Designing a minibinder for a peptidyl-prolyl isomerase

A loop phenylalanine, next to a methionine, marks this site on a peptidyl-prolyl cis-trans isomerase from Gammaproteobacteria. The binder has 72 residues. All complexes here are modeled, and their binding outcomes are predictions rather than measurements.

Target: MNIKYPALILCAILAQSPLTATAFTHTPTHSTTSGLTYRIIQDGHGKKPALHDEVEILFTSYNAKGEVLEGTLNGVPVILPVSEMFTGLKESLLLMPVGATYEFDIPTHLGYQEEGKSGRQAAKYRIELLRINP

Starting binder: LEEISDEYLRSYQFILMLARSYPGRSEEARRRFEELLEELRELGGGDSEEAREAAREYRRRAREILEEEAAQ

Computed backbone of the complex, before any changes:
Amino acid sequence: MNIKYPALILCAILAQSPLTATAFTHTPTHSTTSGLTYRIIQDGHGKKPALHDEVEILFTSYNAKGEVLEGTLNGVPVILPVSEMFTGLKESLLLMPVGATYEFDIPTHLGYQEEGKSGRQAAKYRIELLRINP
Amino acid sequence: LEEISDEYLRSYQFILMLARSYPGRSEEARRRFEELLEELRELGGGDSEEAREAAREYRRRAREILEEEAAQ
Repeated sequence: MNIKYPALILCAILAQSPLTATAFTHTPTHSTTSGLTYRIIQDGHGKKPALHDEVEILFTSYNAKGEVLEGTLNGVPVILPVSEMFTGLKESLLLMPVGATYEFDIPTHLGYQEEGKSGRQAAKYRIELLRINP
Repeated sequence: LEEISDEYLRSYQFILMLARSYPGRSEEARRRFEELLEELRELGGGDSEEAREAAREYRRRAREILEEEAAQ
């Protein structure tokens, strides 16, 4: 009977892909066992740096009051050796895939040392990872 | 406004981040990075090829400090 032939015709029509699927960036707050916290501002698509790599980044740093402290001026990226960075920044860079923009809150125990201060300083960074070993 | 070269900006941020990242055992290296950074600030960010090469030389000097520390 003809019933099977209409199903074959309909299968050809059903080959359409949905066009309504849109990738949305999730913005959850993440924590690591070290106490580092971060948010994914823009998803990455590449591999993550290894400890011996250099990274090309754009970044903004903030003081404890949330004011801009420093950053890559005029959009000129900096190239940094991962292994030479202080603990919290090193861990942060190892987490990011190429193409990502993350925002990090680095607690004092993972923080940097500053001339004339005792103890480590907390830091807040917004980092865009452009390339590994440029 | 005076134009600041990309070589100046790269060298400035590179040396600044090293100065902030160097551990306490290497206080001499931290001081050397701070000295390079002060020299670079005084040099200024001209955009001539000579100024750009001068800025690149500060990155090379900073890498030499890292290599000297690693050899210890």

Each round makes replacements in the template, the best binder so far, and is judged against it.

Problem 1. Binder Gln13, in helix 1, packs against target Phe59 and Val78 and hydrogen-bonds to the Gly71 backbone. Binder Leu16 grazes target Glu70. Do Gln13→Arg and Leu16→Asn strengthen predicted binding?

Solution. No, it weakens greatly, and no reliable pose emerges. Arginine may be too long, or asparagine may unsettle the helix.

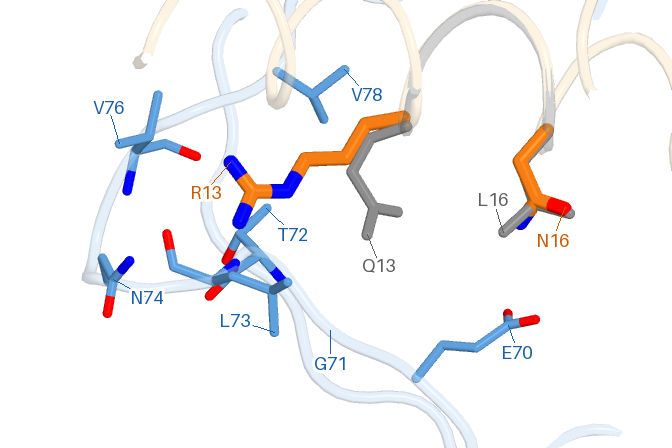
Gln13→Arg and Leu16→Asn overlaid near target Glu70, Gly71 and Val78, with old side chains gray, new ones orange and target residues blue. Each close-up shows one of several predicted models, with close polar atoms joined by dashes; the text counts only contacts that most of the models share.

Problem 2. Binder Asp6 touches target Val76, and Arg63, in helix 3, forms a salt bridge with target Glu54. After Asp6→Phe and Arg63→Phe, does predicted binding go down?

Solution. Yes, steeply, leaving the binder's placement uncertain. Phenylalanine cannot keep the salt bridge, though either replacement could be responsible.

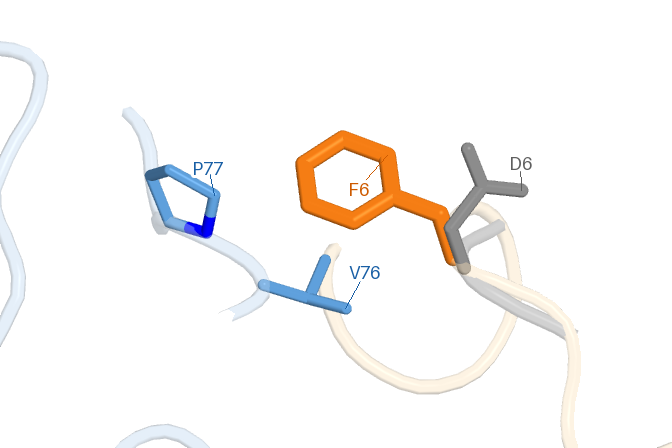
Asp6→Phe overlaid near target Val76 and Pro77.

Problem 3. In helix 1, Leu9 rests on target Leu73 and Val76, while Phe14 skims the target strand from Val78 to Pro81. Do Leu9→Trp and Phe14→Trp improve predicted recognition?

Solution. No, it worsens sharply, with no dependable pose. Two bulky rings may keep the helix from seating.

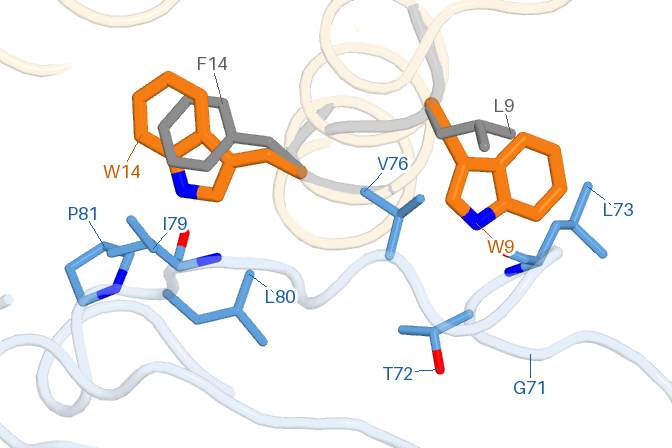
Leu9→Trp and Phe14→Trp overlaid near target Leu73, Val76 and Leu80.

Problem 4. Binder loop residue Ser21 touches target Met85 and Phe86, hydrogen-bonding to the latter's backbone. Glu34, in helix 2, lies near like-charged target Glu115. Summarise the predicted consequence of Ser21→Phe with Glu34→Arg.

Solution. Reduced binding. Phe21 packs against target Phe86, Tyr112 and Tyr125, and Arg34 pairs with target Glu115. However, the binder shifts, pulling its Gln13 off target Phe59 and its Met17 off target Met85, which may outweigh the gains.

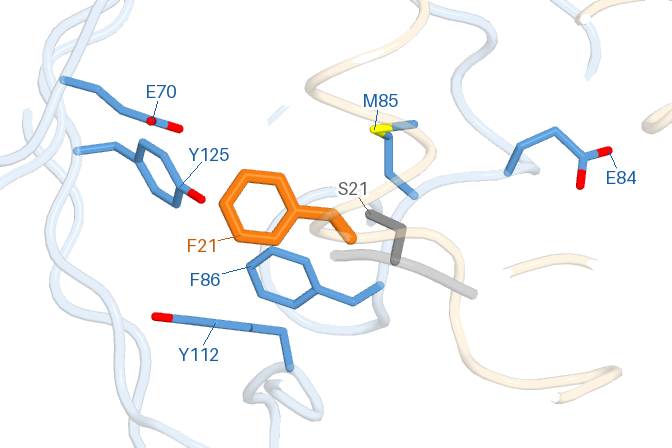
Ser21→Phe near target Phe86, Tyr112 and Tyr125.

Problem 5. Binder Arg10 lies against target Val76, and Met17 nestles among target Phe59, Leu80, Met85 and Leu89. Categorise Arg10→Ile with Met17→Phe: predicted to enhance, reduce or preserve affinity?

Solution. Strongly affinity-reducing, with no convincing pose. That hydrophobic cluster may suit flexible methionine better than a rigid ring, although Ile10 could also contribute.

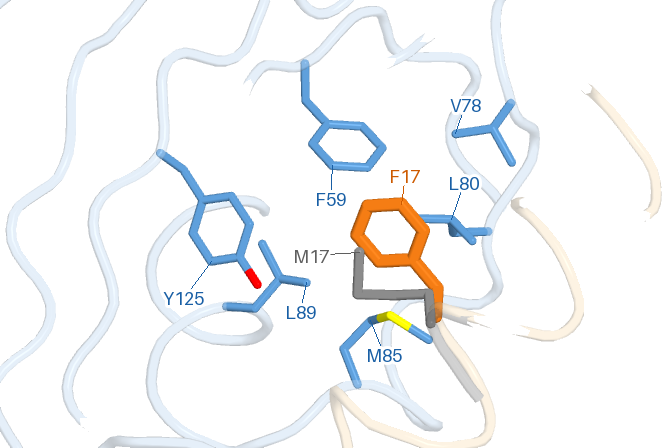
Met17→Phe overlaid near target Phe59, Leu80, Met85 and Leu89.

Problem 6. Binder Leu16 only brushes target Glu70. Does Leu16→Ile alone bring stronger predicted binding?

Solution. No, it weakens. Ile16 does pack against that glutamate, so contacts offer no explanation. Isoleucine, like asparagine, favors helices less than leucine, which may matter.

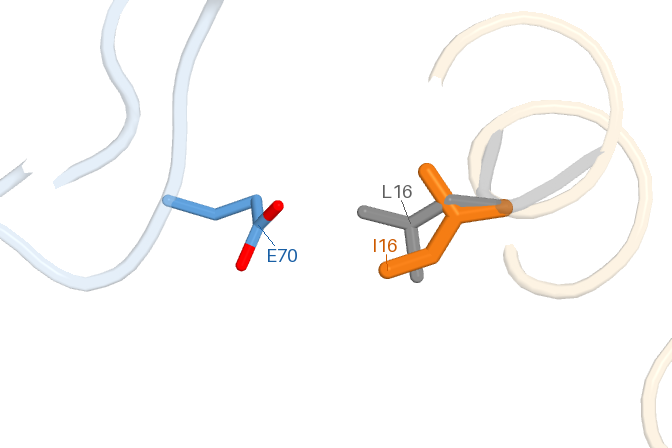
Leu16→Ile beside target Glu70.

Problem 7. Binder Phe14 lightly touches target Val78, Ile79, Leu80 and Pro81. Does predicted binding drop after Phe14→His?

Solution. Yes, it drops, even though His14 hydrogen-bonds to the backbone of target Ile79. This greasy stretch probably prefers a nonpolar neighbor.

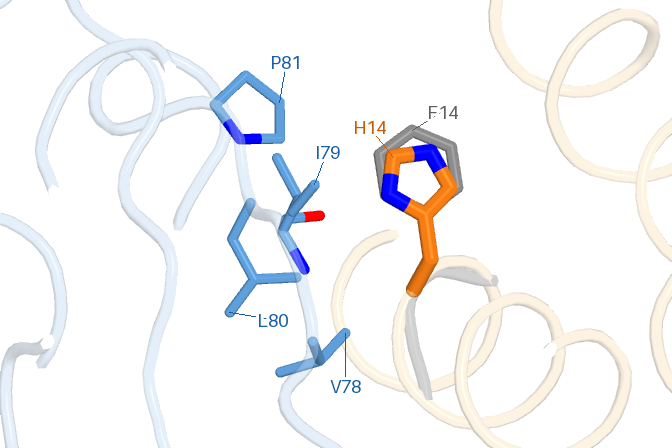
Phe14→His beside target Val78 through Pro81.

Problem 8. Binder Phe14 borders that same strand, and Glu34 sits near target Glu115. Do Phe14→Asp and Glu34→Leu confer better predicted recognition?

Solution. No, it is much worse, and the pose is unresolved. A charge beside the hydrophobic strand is a plausible cause, but it is not tested alone.

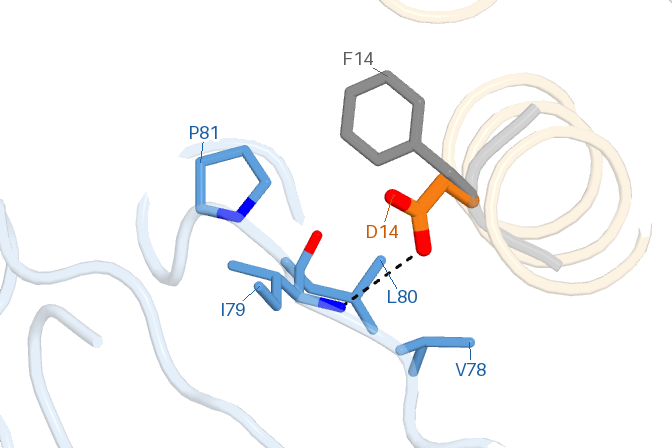
Phe14→Asp beside target Val78 through Pro81.

Problem 9. Binder Arg10 contacts target Val76, while Leu40, in helix 2, has no lasting target contact. What is the predicted effect of Arg10→Lys with Leu40→Phe?

Solution. Enhanced binding, and both enter the template. Lys10 still contacts target Val76 and Phe40 stays off the interface, so contacts do not account for the gain.

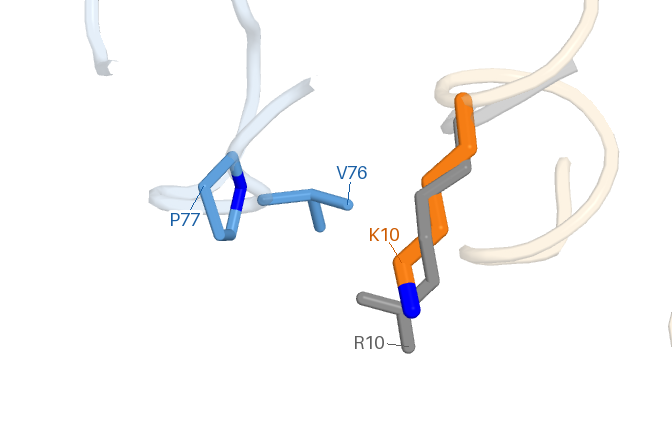
Arg10→Lys near target Val76 and Pro77.

Problem 10. Binder Gln13 touches target Phe59 and Val78 and hydrogen-bonds to the Gly71 backbone. Classify Gln13→Asp by its predicted effect on affinity.

Solution. Affinity-enhancing, so Asp13 joins the template. It gives up the hydrogen bond but keeps both packing partners, suggesting that a shorter side chain fits more comfortably.

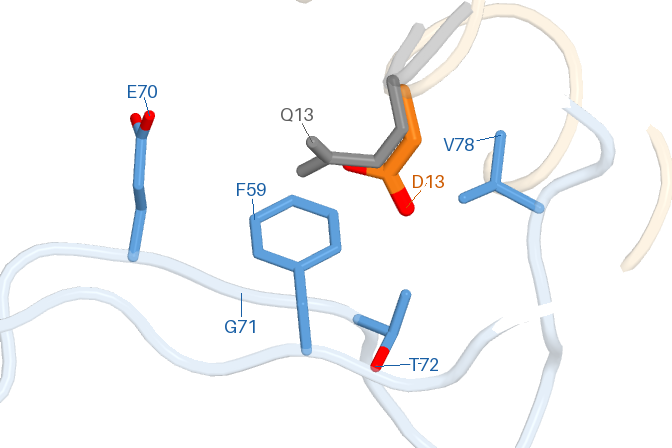
Gln13→Asp near target Phe59, Gly71 and Val78.

Problem 11. Binder Tyr8 makes no consistent target contact, and loop residue Tyr22 leans on target Gln113. Do Tyr8→Phe and Tyr22→Pro yield stronger predicted binding?

Solution. Yes, and both are carried forward. Phe8 stays clear of the target, while binder Pro22 and Arg20 now pack against target Phe86. Binder Met17 and Ser21 leave target Met85, and Ser21 loses its hydrogen bond to target Phe86. Proline may brace a useful loop shape, though Phe8 could share the credit.

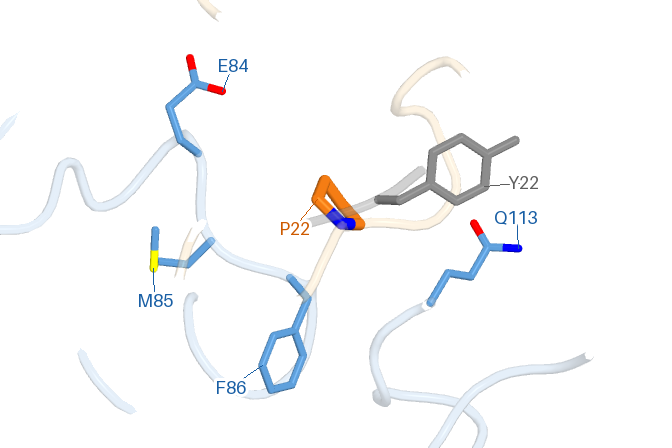
Tyr22→Pro near target Phe86 and Gln113.

Problem 12. In helix 2, Glu27 grazes target Glu115, and Arg30 packs against and hydrogen-bonds to target Gln113. Does predicted binding fall with Glu27→Lys and Arg30→Asn?

Solution. Yes, it falls. Lys27 finds no stable partner, Asn30 scarcely reaches target Gln113, and binder Arg20 loses a hydrogen bond to target Tyr125. Asparagine is probably too short.

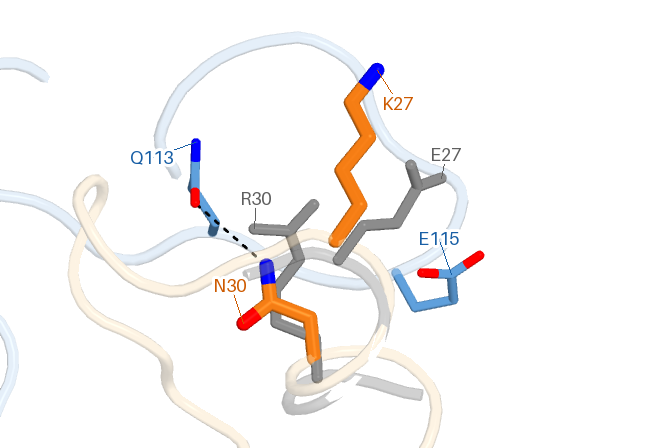
Arg30→Asn and Glu27→Lys near target Gln113 and Glu115.

Problem 13. Binder Leu16 now packs against target Glu70, and Pro22 against target Phe86. Do Leu16→Ile and Pro22→Ser improve predicted recognition?

Solution. No, it worsens greatly. Ile16 hardly meets target Glu70, Ser22 turns to target Gln113, and binder Arg20 lets go of target Phe86 and Tyr125. Other loop contacts form, apparently without compensating. Isoleucine is already unfavorable alone, so serine's share is unclear.

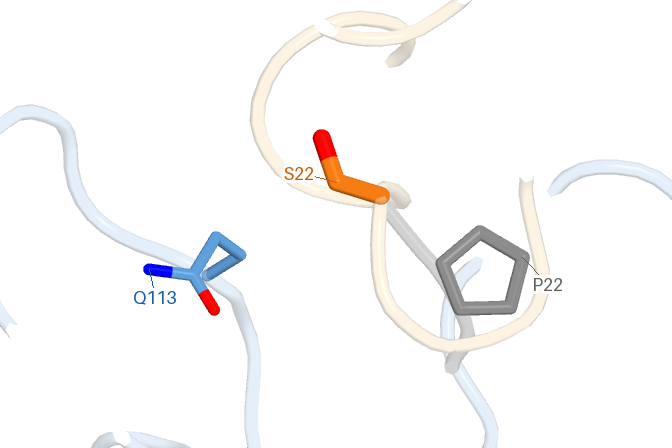
Pro22→Ser near target Gln113.

Problem 14. Binder Asp13 touches target Phe59, Thr72 and Val78, and Glu34 touches target Glu115. Summarise the predicted consequence of Asp13→Asn with Glu34→Ser.

Solution. Essentially unaltered binding, so the template stays. Asn13 keeps target Phe59 and Val78, Ser34 still meets target Glu115, and binder Arg30 gains target Glu114. Size may matter more than charge at position 13.

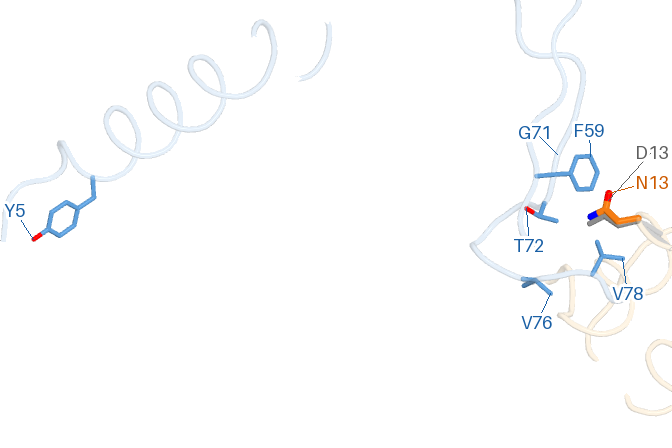
Asp13→Asn near target Phe59, Thr72 and Val78.

Problem 15. Binder Asp6 rests on target Val76, and Phe14 skims target Val78 through Pro81. Categorise the predicted affinity effect of Asp6→Tyr with Phe14→Tyr.

Solution. Affinity-reducing. Both tyrosines keep those contacts, but binder Lys10 leaves target Val76 and Arg25 loses a hydrogen bond to the backbone of target Glu84. The added bulk may nudge the binder.

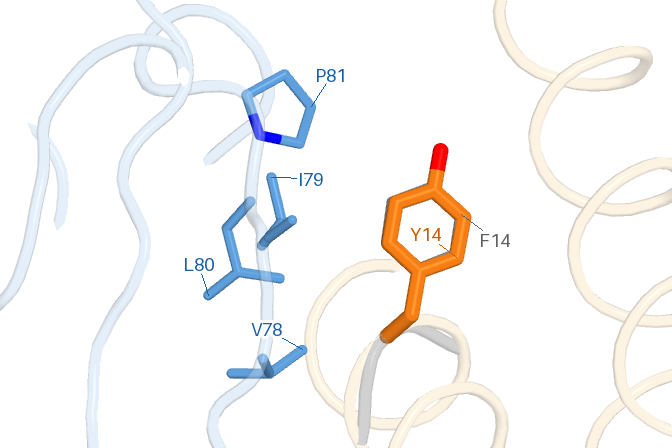
Phe14→Tyr beside target Val78 through Pro81.

Problem 16. Binder Asp13 sits against target Phe59, Thr72 and Val78, and Pro22 against target Phe86. Do Asp13→Tyr and Pro22→Arg strengthen predicted binding?

Solution. No, it weakens markedly. Tyr13 hydrogen-bonds to the backbone of target Gly71, and Arg22 forms a salt bridge with target Glu84. Yet binder Leu16 loses target Glu70, and Arg20 loses target Phe86 and Tyr125. As in round 13, removing proline may rearrange the loop, while tyrosine may crowd its site.

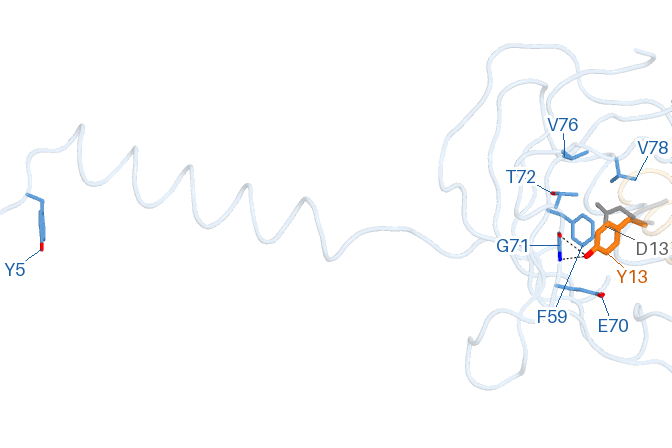
Asp13→Tyr near target Phe59, Gly71 and Val78.

The best design carries Tyr8→Phe, Arg10→Lys, Gln13→Asp, Tyr22→Pro and Leu40→Phe. It is predicted to bind far better than the starting binder, with a confidently modeled interface.

Final binder: LEEISDEFLKSYDFILMLARSPPGRSEEARRRFEELLEEFRELGGGDSEEAREAAREYRRRAREILEEEAAQ

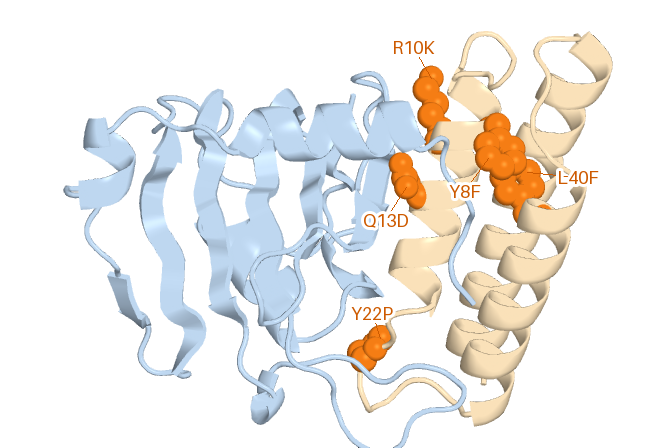
The whole final complex, with the target pale blue, the binder pale orange and the replaced side chains as orange spheres.

For this target, the predictions favor a first helix with moderately sized side chains: Leu9 and Lys10 over target Val76, short Asp or Asn at 13 against target Phe59 and Val78, Leu16 by target Glu70, and flexible Met17 among target Phe59, Leu80 and Tyr125. Binder Phe14 fares better than every alternative tried, despite its light contact.

In the binder's loop, they favor Pro22 and Arg20 against target Phe86, with Arg20 also reaching target Glu70 and Tyr125. Binder arginines 25, 30 and 63 supply long polar links to target Glu84, Gln113 and Glu54, respectively.

The predictions discourage bulkier side chains along helix 1, polar residues at 14, isoleucine at 16 and loss of the loop proline, though much of this evidence comes from paired replacements. A new hydrogen bond or salt bridge is not in itself a sign of stronger predicted binding.